The target was a stress-response A/B barrel domain-containing protein from flowering plants (Mesangiospermae): MGTFNHYVIVKFKDGAVVDELIQGLEKMVSRIDHVKSFEWGKDIESHDMLRQGFIHVFLMAFNGKEEFNAFQTHPNHLEFTEVFSPAIEKIVVLDFPSNLVKAPA

The starting design was a 90-residue minibinder: SNILLKQIFKFGGVKLTIIKTDEYVEVSWRYIGKSDEPEGIQRMDAKDPTEVLVARIMFLFKIAASRVKDDVEITFILNGKTVKLKYKKR

The site comprised a helical surface, from target K65 to P86, a strand from E89 to D95, and nearby K13. The binder's helix laid F59 and I63 against a largely nonpolar patch around target I88, while binder D48, R56 and K62 formed salt bridges with target K65, D95 and E82, respectively. All structures and effects on binding described here were computed, not measured.

## Round 1: Four polar positions

D45N, E51D, R56K and S66N together scored below the starting design. In the helix, K56 kept the salt bridge to target D95 but lost arginine's hydrogen bond to Q72. That loss may have outweighed a new hydrogen bond from N66 to target K13.

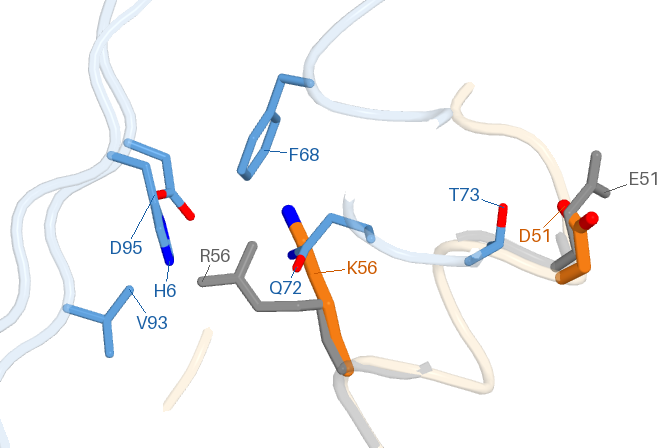
R56K and E51D, with old side chains gray, new ones orange, and target residues, including Q72, T73 and D95, blue. Throughout, dashed lines are the polar contacts of just the one model drawn; the text follows the consensus of the predictions, so the two can differ.

## Round 2: Positions 56 and 63

The helix substitutions R56S and I63W were predicted to be severely damaging, and the binder could not be placed reliably. Serine was probably too short to reach target D95, and tryptophan may have crowded target S85 and I88.

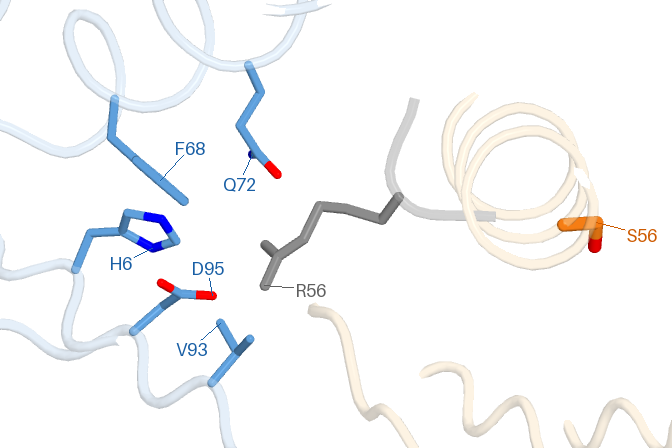
R56S, overlaid on the earlier pose, near target F68, Q72 and D95.

## Round 3: Positions 52 and 59

With V52A and F59R, the modelled interface deteriorated sharply, leaving the pose uncertain. Alanine offered less surface to target N69 and Q72, while arginine brought charge where an aromatic ring had met target F84, I88 and I91. Either could have been costly.

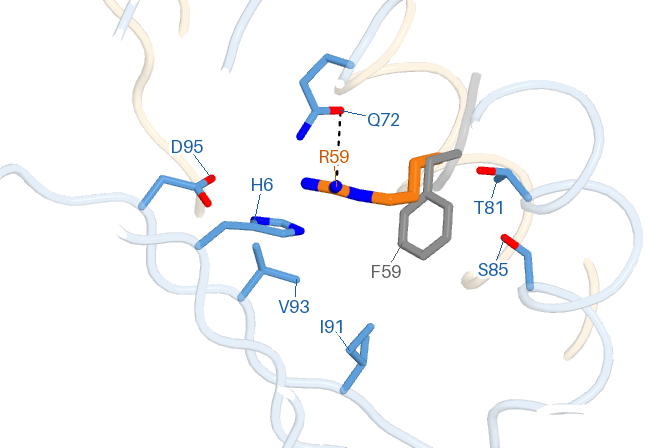
F59R near target T81, S85 and I91.

## Round 4: Two serines

E51S with K62S scored far below the start and yielded no dependable pose. Shortening these helix residues plausibly removed E51's contact with target T73 and K62's salt bridge to target E82.

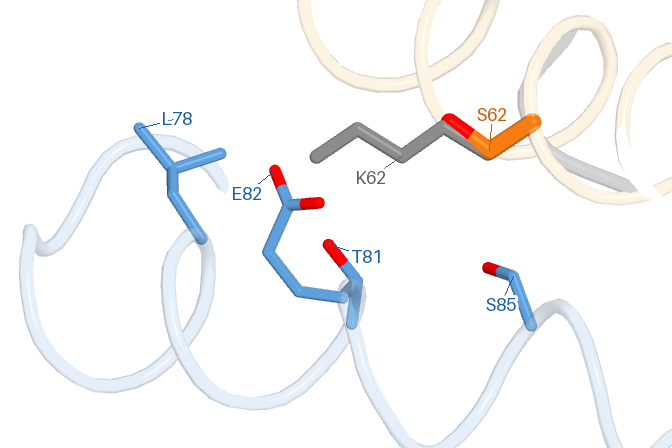
K62S, overlaid on the earlier pose, near target T81, E82 and S85.

## Round 5: Aromatics and glutamates

Q42E, R56Y, I63F and R67E were predicted to be highly damaging as a set. No trustworthy complex emerged, but removing arginines and adding acids near target E89 and D95 may have created repulsion.

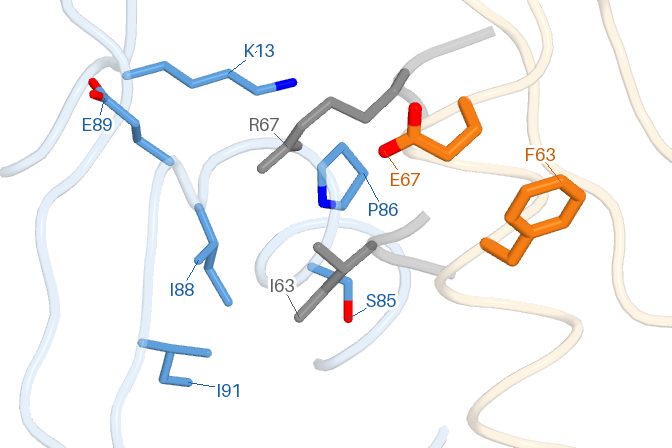
R67E and I63F near target K13, I88 and E89.

## Round 6: Along the helix

M58F, F59I, K62E and S66Q scored far below the start, which remained the best design so far. The pose was again unresolved. Likely liabilities were the loss of F59's broad ring and a negative charge facing target E82.

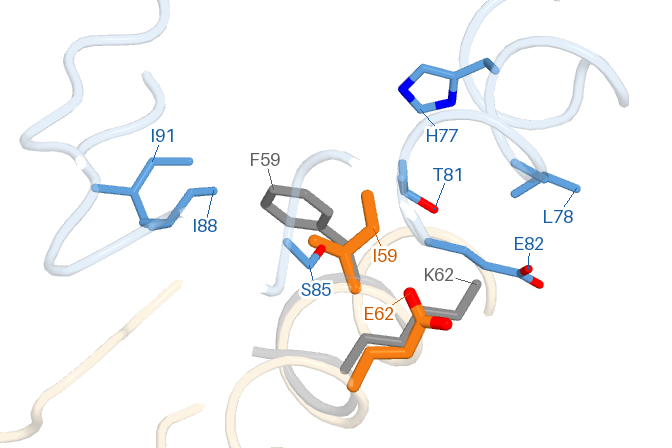
F59I and K62E near target E82, I88 and I91.

## Round 7: Loops and strands

N2L, K20E, E39D and R90K scored above the start and were carried forward. None of these binder positions touched the target consistently, before or after, so contacts did not explain the gain.

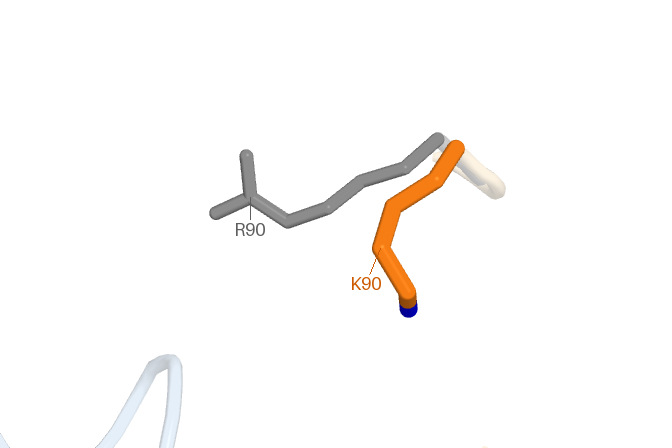
R90K, with no target residue close enough to draw.

## Round 8: Positions 29 and 55

With W29F in strand 3 and A55P in the helix, the modelled interface improved, and both were kept. P55 rested against target L78, and F29 grazed target E89 and I91.

Elsewhere, binder D39 and I41 gained backbone-to-backbone hydrogen bonds with target I91, the kind that join strands into a sheet. Y31 now bonded to the backbone of target E89, while R67 lost its bonds to target I88 and E89, and K62 its bond to target T81. The smaller ring or the rigid proline may have let the strands settle together, but neither was tested alone.

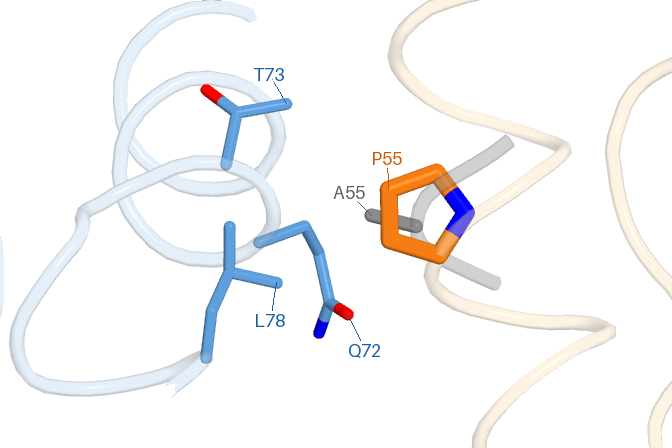
A55P near target Q72, T73 and L78.

## Round 9: Position 40

G40D, in strand 4, scored far below the best design so far. D40 made its own hydrogen bond to the backbone of target I91, but the new bonds from binder Y31, D39 and I41 vanished. Glycine, lacking a side chain, probably allowed a close approach that aspartate obstructed.

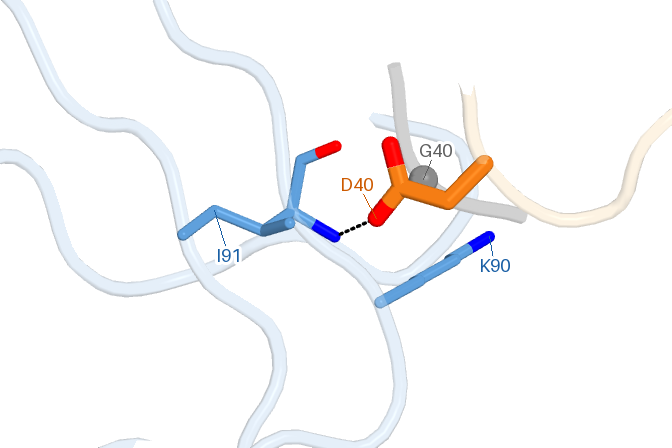
G40D beside target K90 and I91.

## Round 10: Across the interface

Under Q42N, D48N, P55D and K62F, the modelled interface deteriorated greatly. N42 gained a hydrogen bond to the backbone of target V93, but the salt bridges to target K65 and E82 disappeared, and D55 set a charge against nonpolar target L78. Mismatched charges were a plausible cause.

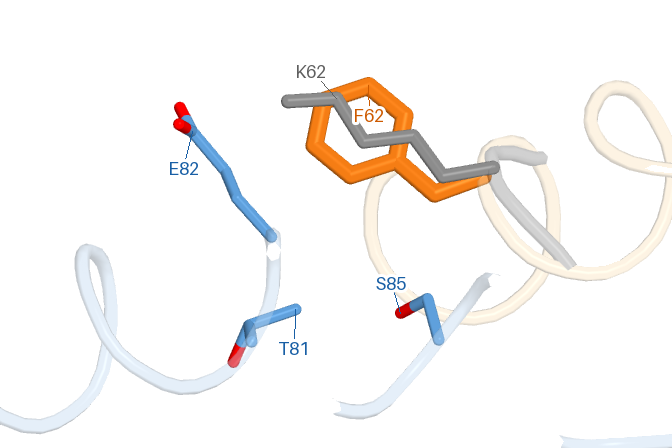
K62F near target T81, E82 and S85.

## Round 11: Three strands and the helix

L4M, D39E, K62Q and T82E were predicted to be damaging. Binder positions 4 and 82 lay outside the interface. Q62 traded the salt bridge with target E82 for hydrogen bonds to target T81 and S85, and strand 4 lost its pairing with target I91 and V93. The new bonds apparently did not compensate.

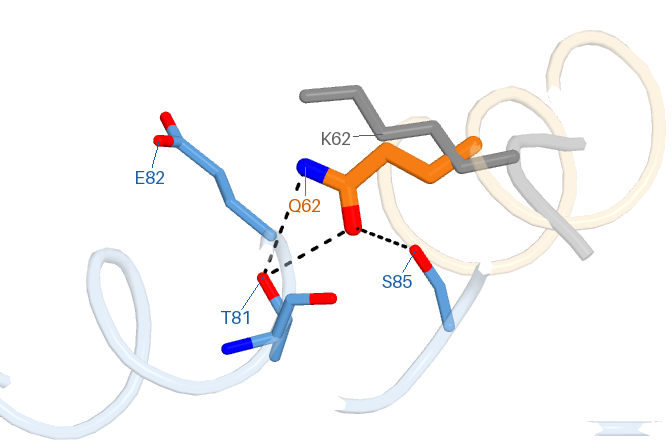
K62Q beside target T81, E82 and S85.

## Round 12: Positions 39 and 67

D39W with R67K scored below the best design so far. W39 kept the backbone bond to target I91 and leaned against target K90, while K67 formed a salt bridge with target E89. However, K67 sat near the like charge of target K13, and Y31 lost its bond to target E89, perhaps offsetting those gains.

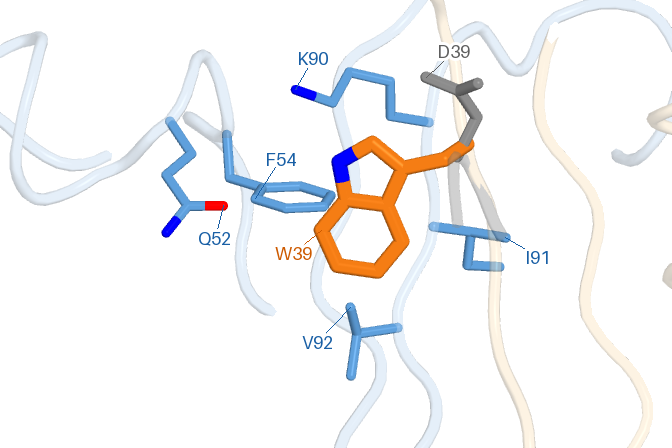
D39W near target K90, I91 and V92.

## Round 13: Position 52

V52I was predicted to be advantageous and was retained. Both side chains lay against target N69, so this helix position gained no new partner. Isoleucine's extra carbon may simply have filled the space better.

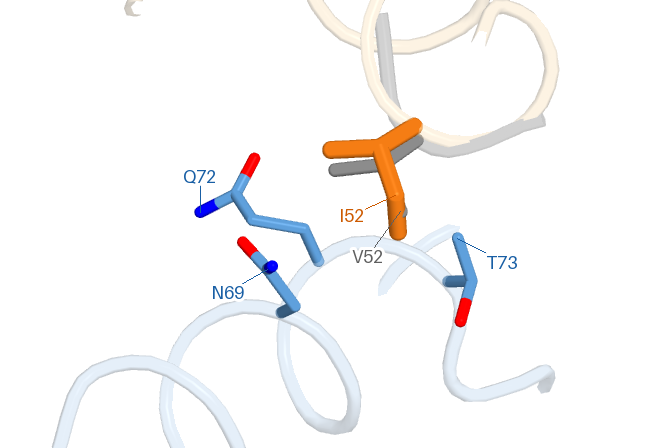
V52I near target N69, Q72 and T73.

## Round 14: Position 29

The modelled interface deteriorated with F29M. The ring's light contacts with target E89 and I91 disappeared, as did binder L60's contact with target I91. Flexible methionine may have supported the surrounding packing less well.

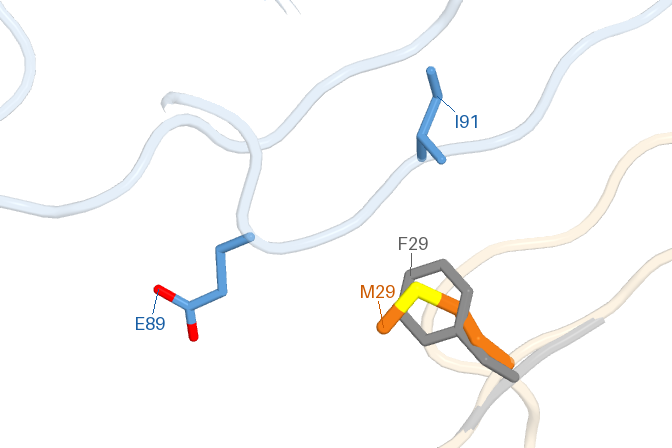
F29M near target E89 and I91.

## Round 15: Aromatic and charged positions

F29N, D48A, R56K and Y87K scored far below the best design so far, with no reliable placement. Losing the ring at 29 and the acid facing target K65 could both have contributed, although their effects were not separated from the others.

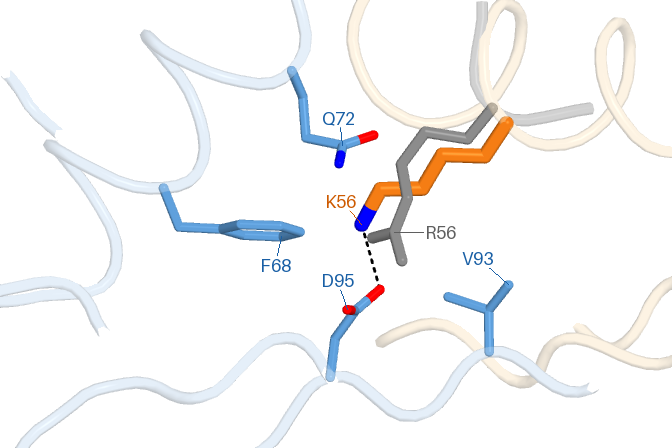
R56K near target F68, Q72 and D95.

## Round 16: Position 67

R67K alone was predicted to be tolerated, scoring about the same, and was not adopted. Lysine formed a salt bridge with target E89, perhaps offset by lying against positive target K13. This suggested that round 12's decline involved D39W, although the background now included I52.

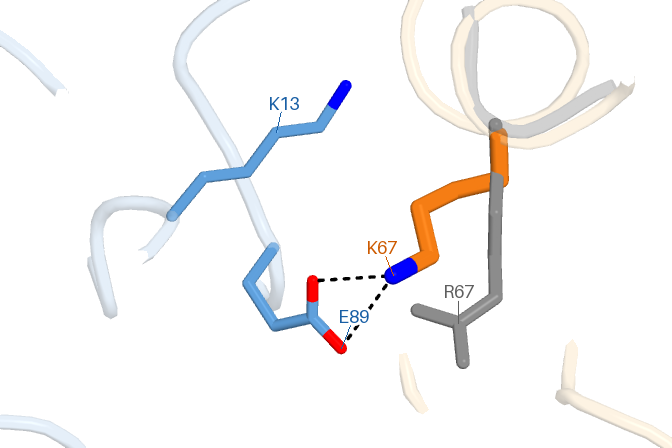
R67K near target K13 and E89.

## Round 17: Strands and helix

D39F, P55A, R67Y and T82E were predicted to be strongly damaging. Y67 bonded to the backbone of target I88 and E89, but binder positions 39 and 41 lost their bonds to target I91, and Y31 left target E89. As in rounds 9 and 11, bonds from position 67 seemed a poor exchange for strand pairing.

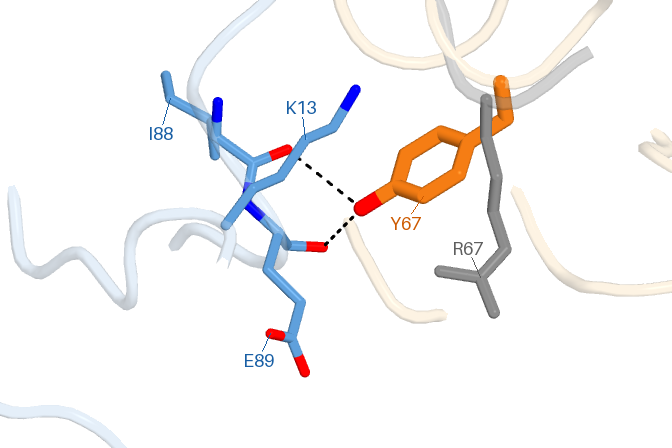
R67Y near target K13, I88 and E89.

## Round 18: Position 8

I8T scored about level with the best design so far and was not kept. Neither residue at this strand 1 position made lasting contact with the target.

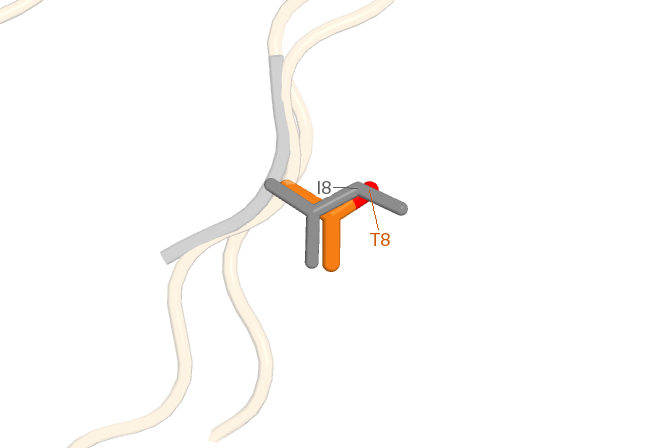
I8T, with no target residue near enough to show.

## What the predictions favored

The best design overall carried N2L, K20E, W29F, E39D, V52I, A55P and R90K, and scored far above the start, with a confidently predicted interface: SLILLKQIFKFGGVKLTIIETDEYVEVSFRYIGKSDEPDGIQRMDAKDPTEILVPRIMFLFKIAASRVKDDVEITFILNGKTVKLKYKKK

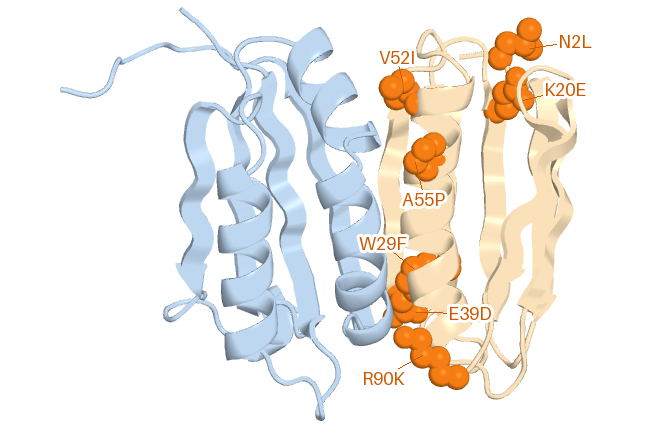
The final complex, with the target pale blue, the binder pale orange, and side chains changed from the start as orange spheres.

The predictions favored a binder that combined helix packing with strand pairing. On the helix, nonpolar F59, L60 and I63 covered the patch around target I88 and I91, and isoleucine outscored valine at 52. Complementary charges surrounded them: D45 and D48 for target K65, R56 for target D95, and K62 for target E82. Apart from position 52, these preferences rested on modelled contacts and grouped substitutions.

In the binder's sheet, the predictions favored backbone bonds from positions 39 and 41 to the target strand at I91 and V93, with glycine at 40, phenylalanine at 29, and Y31 reaching target E89. They disfavored aspartate at 40, methionine at 29, and combinations that removed F59 or the charged partners. Every variant that broke the strand pairing scored lower, even when it gained hydrogen bonds elsewhere.